Student: One leucine, in a loop of this (2Fe-2S)-binding protein from Halobacteria, meets both helices of a 91-residue minibinder. What surrounds it?

The target is: MGIELPAVRPEAEKGANESEDVPPSKVVYLNYRVLESRGWDINDEDLFEKAAEADLPEHQYGVMEVDRTESLLRSAEDNGLKWPFQCRSSTCAMCAGVLKDGEAEMDMNLFLEDEEVEEMDLRLTCTCSPESDEVHIVFNCIQMPYVYDISQNRG

The starting binder is: SEEEIRRLREELIAQERVFRLLMRLLIRKLRRLGELREELRNSEDDSEERERIREKIRRVIREIDWLIYLMRYVIREHRITTIQLIRAINQ

A model of the two together, with the target as the first chain:
Amino acid sequence: MGIELPAVRPEAEKGANESEDVPPSKVVYLNYRVLESRGWDINDEDLFEKAAEADLPEHQYGVMEVDRTESLLRSAEDNGLKWPFQCRSSTCAMCAGVLKDGEAEMDMNLFLEDEEVEEMDLRLTCTCSPESDEVHIVFNCIQMPYVYDISQNRG
Amino acid sequence: SEEEIRRLREELIAQERVFRLLMRLLIRKLRRLGELREELRNSEDDSEERERIREKIRRVIREIDWLIYLMRYVIREHRITTIQLIRAINQ
């Protein structure tokens, strides 16, 4: 039992295409665990092409529609998926993912460093919303060694 | 009850750990803010670059403000839990 911090809400309505109704984004997701089991690398340029051809279960690889005012994590939960999370307030890395294509921005980011977001394309899925028509995201990146390390030692 | 006392003590410990985490994150954001202010001071003629740095500063300030809000929230919850624990001990 621990303290539950107030959740951060997406600010996509204020920080993106205000005044217009924007259609939902197509989000293609891939579980980092697949990379480990298949010997794939997070930096492979054909990562999502290989995933599409691998006949993966829907909880490992799939497509969902995400309202641009919703977080990726919430949308996954609304689709019956069990993506990892803990704080829901951007103060930990449990929900971390890697953005591979498209645009997705965090409403709030208290845990990740600027370089981790800009150079490694890390995103906290609990506060992250899509900003482009199509987004490719690797979820469950808490299992990625770098992310696991910062989660244990920084926080 | 003794089970209630144990639960409340565990909750206080968790709240204190979260507060220490928030303080560490605040220190990192304050350090980042100082770095950005120095970067802005040292930037020269590129108005696009200067505006980009200002946007990063505004973002970090918003993050600091949210962190302070969260720290106040934890202090409030800690106070409430402490009162509950005292009441449970005195039963």

Tutor: That is target Leu110, flanked by Met108 and Phe111, with acidic Glu113, Asp114 and Glu118 just beyond. The target's N-terminal loop offers more nonpolar surface at Ile3, Leu5 and Pro6. Every structure and binding outcome here is computed, not measured. Each variant is compared with the parent, the best design so far.

Student: What do W66T and Y73F do in binder helix 2?

Tutor: Predicted affinity holds steady, so the parent stays. Threonine touches target Val8, Met108 and Leu110 as tryptophan does, while Phe73 keeps target Pro6 and adds Leu5. The bulky indole seems dispensable.

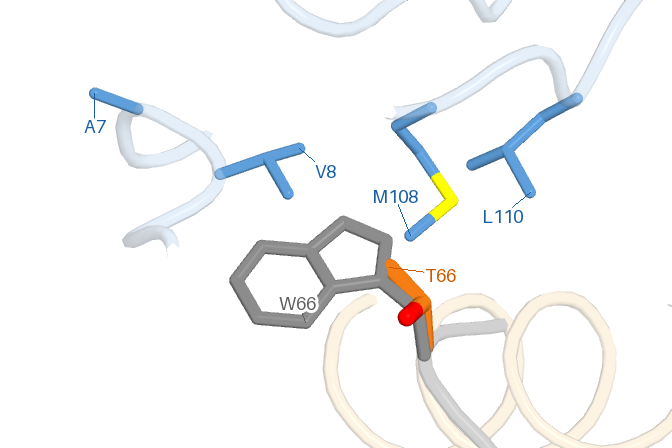
W66T beside target Ala7, Val8, Met108 and Leu110, with the old side chain gray, the new one orange and target residues blue. Each close-up shows one of several predicted models, with close polar atoms joined by dashes; a bond that most other predictions lack is treated as absent in the text.

Student: And R32L, in helix 1?

Tutor: It is expected to reduce affinity. Arg32 forms a salt bridge with target Asp114, which leucine only grazes, so the lost charge pair is the likely cost.

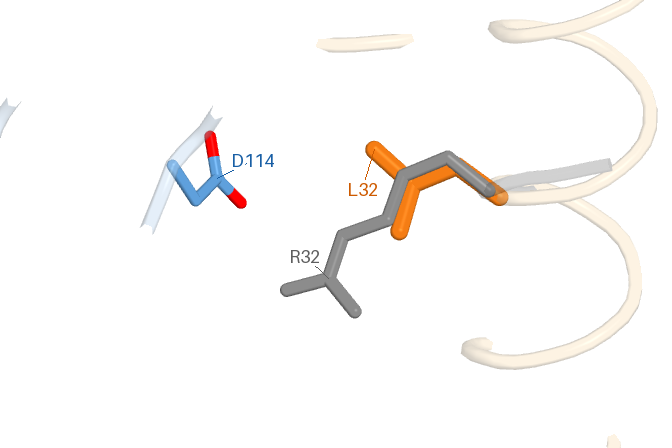
R32L beside target Asp114.

Student: How about L25M, on the same helix?

Tutor: Predicted binding is much the same. Flexible methionine keeps target Thr91 and Phe111 and reaches Leu110, but contacts elsewhere are both gained and lost. Leucine stays.

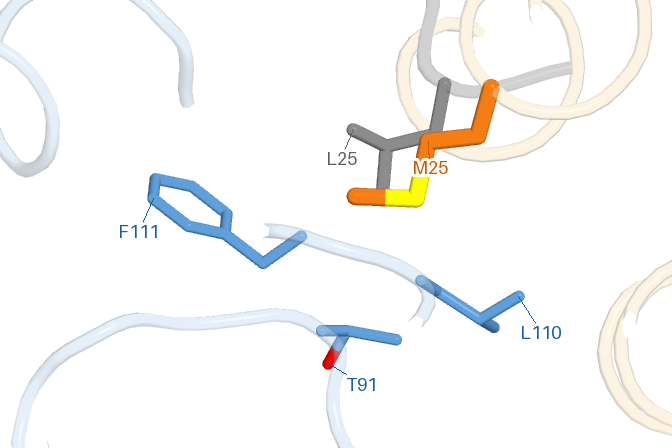
L25M with target Thr91, Leu110 and Phe111.

Student: What if helix 2 takes K56R, E63D, Y69I and Y73M?

Tutor: Predicted affinity falls sharply. Arg56 keeps the salt bridge to target Glu118 and adds Asp114 and Glu115, and Met73 still meets target Pro6. However, Asp63 loses target Met108, Ile69 leaves Pro6, and binder Lys29 loses its hydrogen bond to the backbone of target Asn109. Extra salt bridges apparently cannot compensate, though no single change can be blamed.

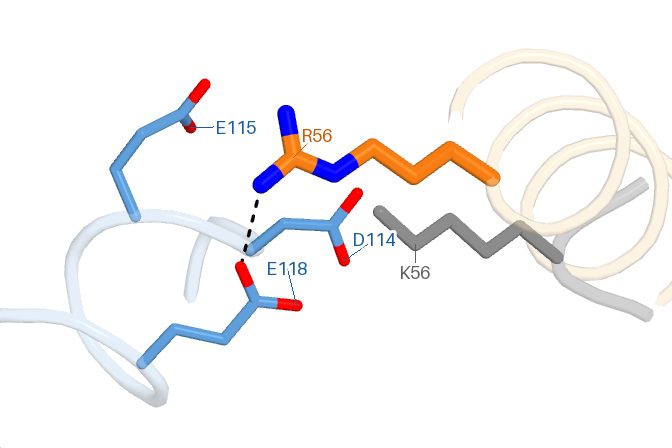
K56R with target Asp114, Glu115 and Glu118.

Student: What comes of R24Q and K29M in helix 1?

Tutor: The variant is predicted to bind about as tightly, and is not kept. Gln24 settles against target Gly155, which arginine only skims, while Met29 gives up the bond to target Asn109 and most contact with Leu110. A new hydrogen bond from binder Arg28 to the backbone of target Phe111 may offset that.

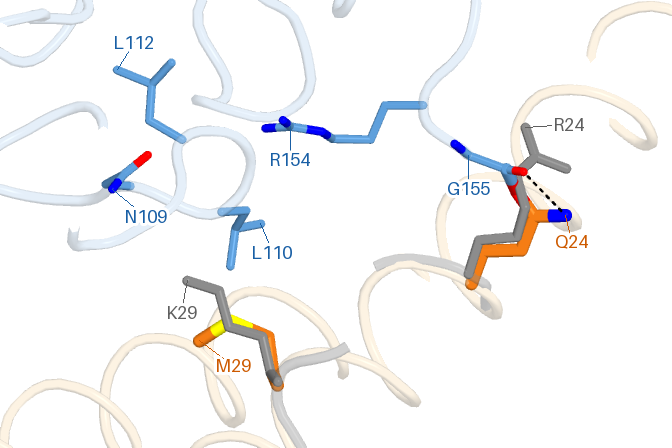
K29M and R24Q with target Asn109, Leu110, Leu112, Arg154 and Gly155.

Student: And Q15M with L67K, one on each helix?

Tutor: They are expected to reduce affinity greatly, and no reliable binding arrangement emerges. In the parent, Gln15 rests on target Ile3 and Leu67 on target Leu110. Placing a charge against that leucine is plausibly costly, but the changes are not separated.

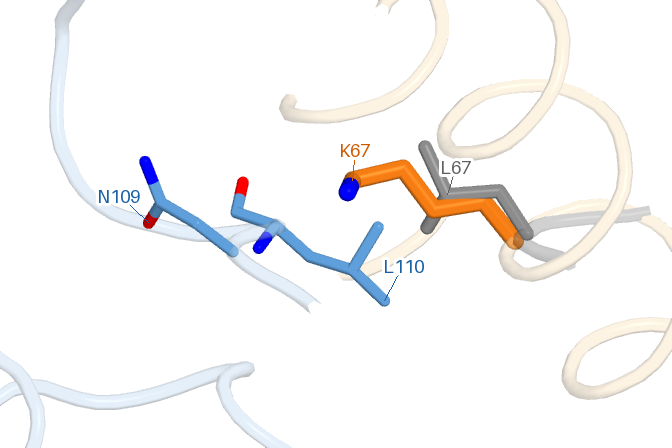
L67K overlaid on the parent's pose, with target Asn109 and Leu110.

Student: What does L21I do in helix 1?

Tutor: It leaves predicted affinity level, and the parent stands. Either isomer lies against target Gly155, and a new contact between binder Leu22 and target Thr91 brings no evident benefit.

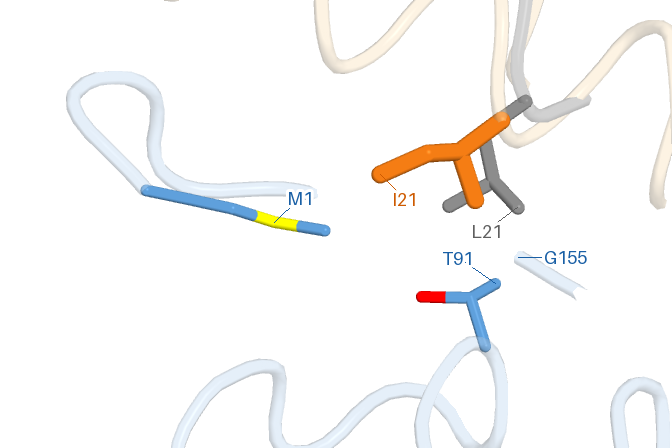
L21I with target Met1, Thr91 and Gly155.

Student: How about Q15E and L21H on that helix?

Tutor: Predicted affinity rises, and this becomes the parent. Glu15 stays on target Ile3. His21 keeps target Gly155, adds Met1 and Phe111, and hydrogen-bonds to the Thr91 backbone, which a leucine side chain cannot do. That suggests histidine helps, although Glu15 may contribute.

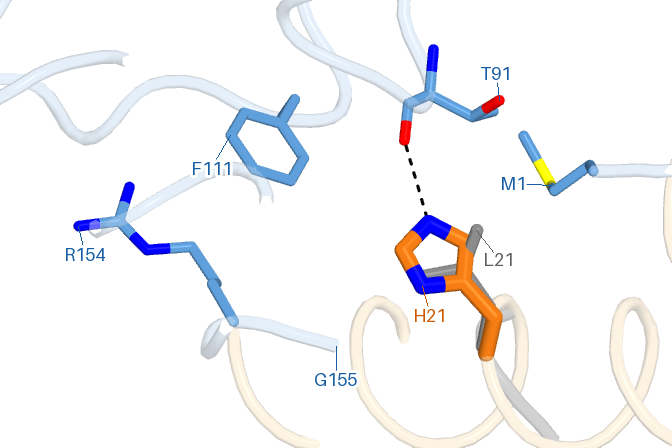
L21H with target Met1, Thr91, Phe111, Arg154 and Gly155.

Student: What about A14E, L25V and K29H in helix 1, plus E63P in helix 2?

Tutor: This variant is predicted to bind far more weakly, and its placement is uncertain. The parent uses these positions to reach target Thr91, Met108, Asn109 and Leu110, with Ala14 brushing Gly2 and Ile3. Proline may also distort helix 2, but any of the changes could matter.

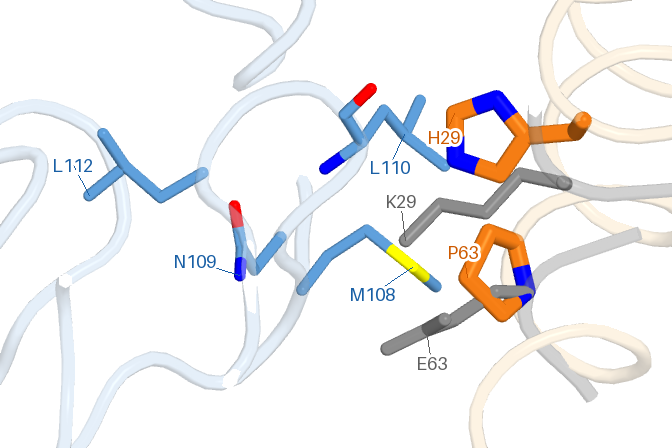
E63P and K29H with target Met108, Asn109, Leu110 and Leu112.

Student: And L67F alone, in helix 2?

Tutor: It is expected to enhance affinity, so it joins the parent. Like leucine, phenylalanine sits against target Leu110, perhaps covering it more fully. Binder Leu25 also gains target Phe111, Arg154 and Gly155 while His21 loses Phe111, so some benefit may be indirect.

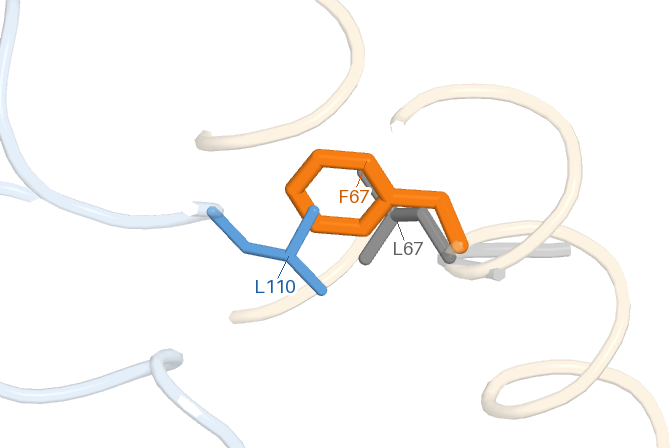
L67F beside target Leu110.

Student: What does Y73F do by itself?

Tutor: Predicted affinity hardly moves, and the change is not adopted. The ring keeps target Leu5 and Pro6 and adds Ile3. Tyrosine's hydroxyl seems to matter little on this nonpolar patch.

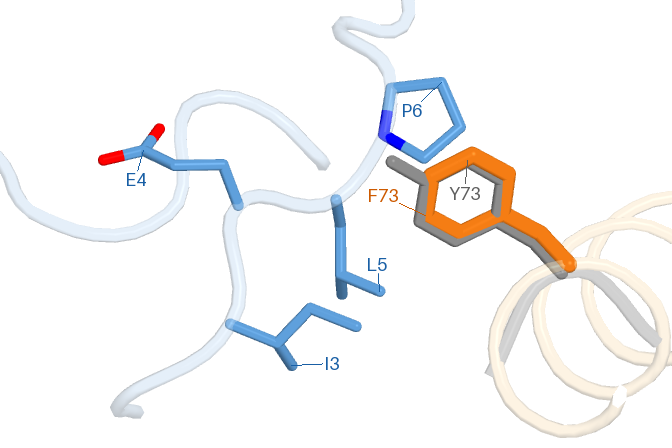
Y73F with target Ile3, Glu4, Leu5 and Pro6.

Student: How does R59E fare in helix 2?

Tutor: Predicted affinity falls steeply, with no dependable model of the complex. The parent's Arg59 pairs with target Asp114, so glutamate probably turns attraction into repulsion.

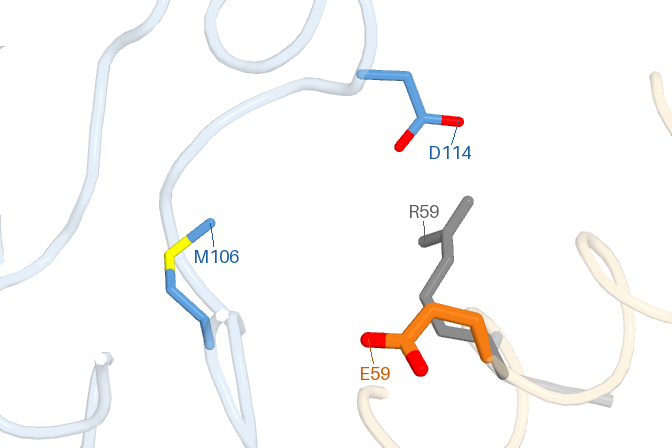
R59E overlaid on the parent's pose, with target Met106 and Asp114.

Student: And V18W in helix 1, together with F67L?

Tutor: The pair is predicted to bind more weakly. Trp18 keeps valine's contacts with target Met1, Ile3 and Leu5 and adds Cys87. Leu67 still meets target Leu110, but binder Leu25 loses target Arg154. Undoing the earlier gain at 67 could explain the result, leaving tryptophan's effect unclear.

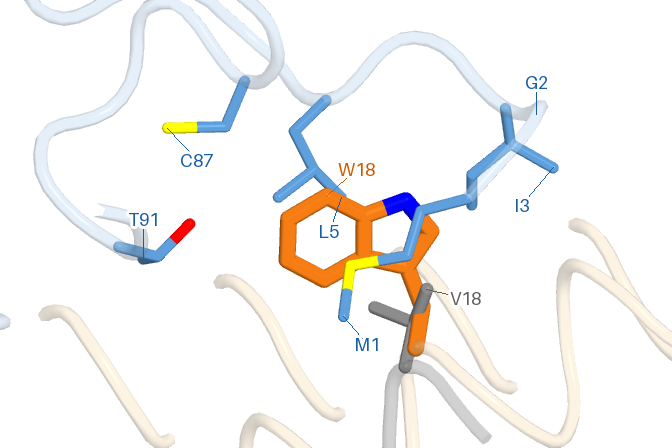
V18W with target Met1, Gly2, Ile3, Leu5, Cys87 and Thr91.

Student: What happens with E63K and E77D in helix 2?

Tutor: They are expected to reduce affinity greatly. Lys63 keeps target Leu110 but loses Met108, and the shorter Asp77 slips off target Ile3. Binder Lys29 trades its bond to target Asn109 for a salt bridge with Glu113, and binder Arg32 loses its bridge to Asp114. The charge reversal may unsettle these basic side chains.

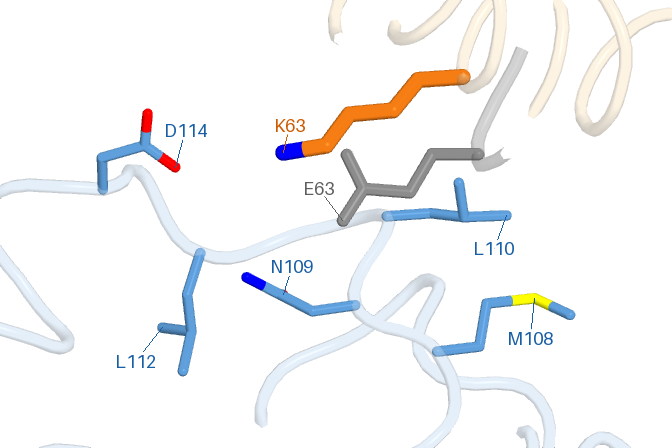
E63K with target Met108, Asn109, Leu110, Leu112 and Asp114.

Student: What about E51R, D65E, W66F and Y73F, all in helix 2?

Tutor: This variant is predicted to bind more tightly and becomes the parent. Positions 51 and 65 make no lasting target contact before or after. Phe66 keeps target Val8, Met108 and Leu110, and Phe73 adds target Ile3, as it does alone without benefit. The contacts do not explain the gain.

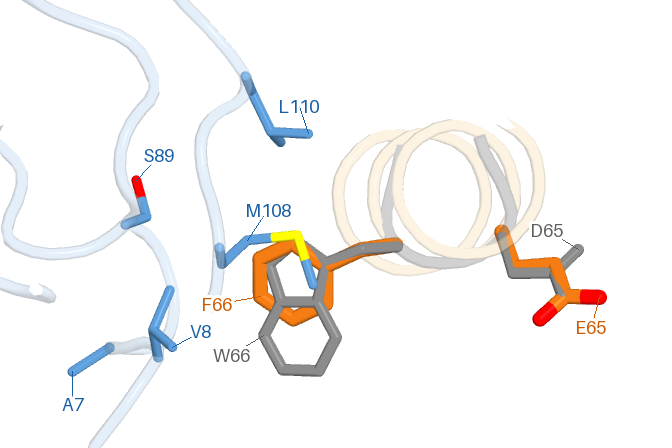
W66F and D65E with target Ala7, Val8, Ser89, Met108 and Leu110.

Student: And S43T, in the binder's loop?

Tutor: No real shift in affinity is expected, and serine stays. Neither small polar side chain steadily engages the target.

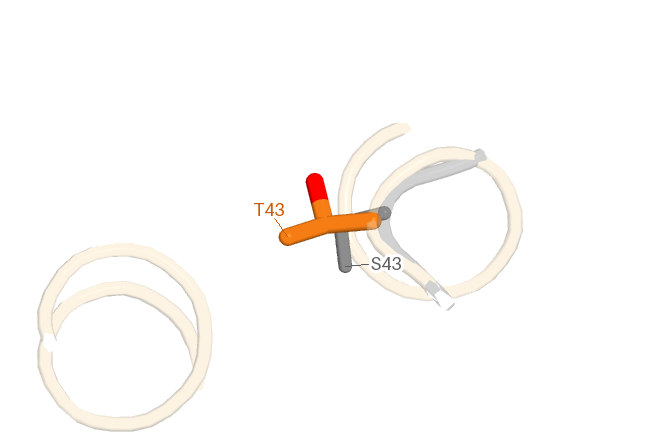
S43T, with no target residue near enough to draw.

Student: What does E15R do in helix 1?

Tutor: Predicted affinity falls. Arginine still leans on target Ile3, but binder Ala14 shifts from target Gly2 to Ile3, and binder Val74 loses Ile3. The longer, positive side chain may disturb how that loop sits.

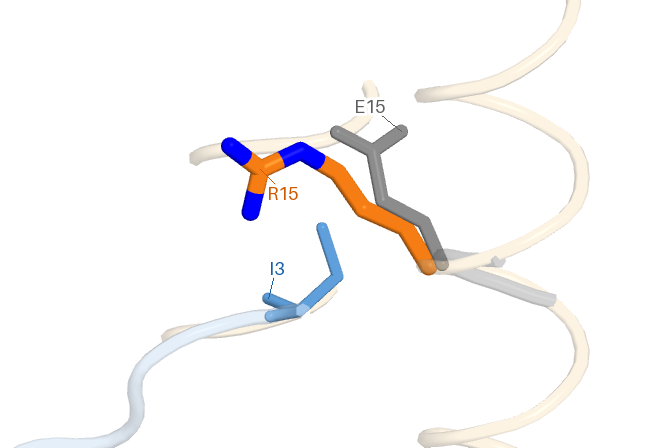
E15R beside target Ile3.

Student: How about R62Q and E63D in helix 2?

Tutor: The variant is predicted to bind much more weakly. Gln62 loses arginine's faint touch on target Met108, and Asp63 loses Met108 while keeping Leu110. The bond from binder Lys29 to target Asn109 disappears again. Aspartate preserves the charge, so reach may matter, though E63D is never tested alone.

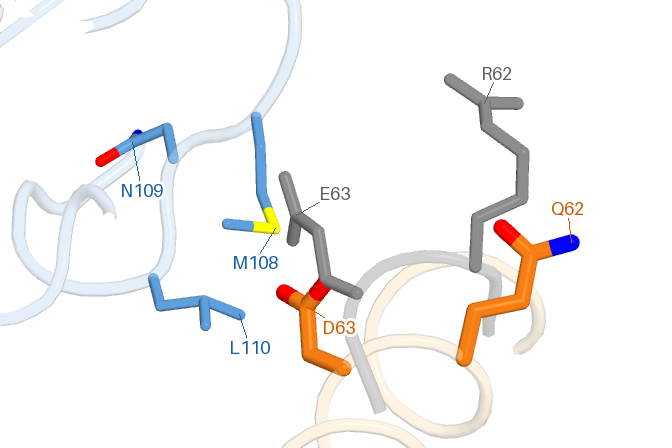
E63D and R62Q with target Met108, Asn109 and Leu110.

Student: Which design is best overall?

Tutor: The one carrying Q15E, L21H, E51R, D65E, W66F, L67F and Y73F, which is predicted to bind far more tightly than the start, with a confidently modelled interface.

Its sequence is: SEEEIRRLREELIAEERVFRHLMRLLIRKLRRLGELREELRNSEDDSEERRRIREKIRRVIREIEFFIYLMRFVIREHRITTIQLIRAINQ

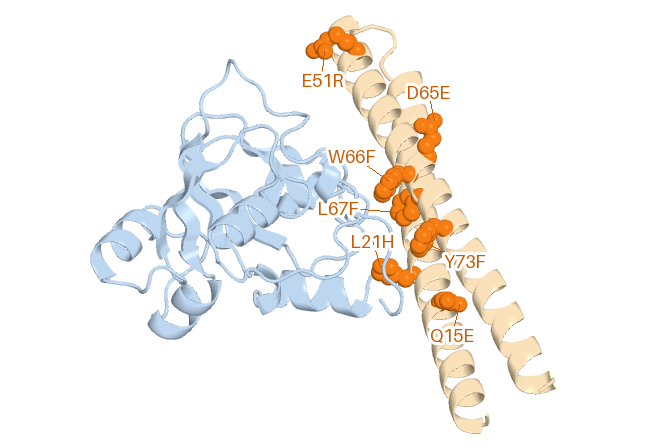
The final complex, with the target pale blue, the binder pale orange and side chains that differ from the start as orange spheres.

Student: So what does this target want from a binder?

Tutor: The predictions favor nonpolar cover for two patches. Binder Phe66 and Phe67 cover the region around target Leu110, while binder Val18, Tyr69, Leu70, Phe73 and Val74 line the N-terminal loop. Phenylalanine at 67 is the only gain isolated by a single change; position 66 seems more tolerant.

Around target Thr91 and Gly155, they favor binder His21 for packing and a backbone hydrogen bond, with leucine or methionine at 25. Target Asp114 calls for positive partners, binder Arg32 and Arg59. Glutamate is preferred to arginine at binder position 15, and looks worth keeping at 63, where it spans target Met108 and Leu110: every variant replacing it loses much predicted affinity, though always alongside other changes.

The predictions argue against removing or reversing the charges facing Asp114 and, less certainly, against lysine at binder position 67, proline within helix 2, or shorter side chains at 63, 69 and 77. Added contacts alone do not assure higher predicted affinity.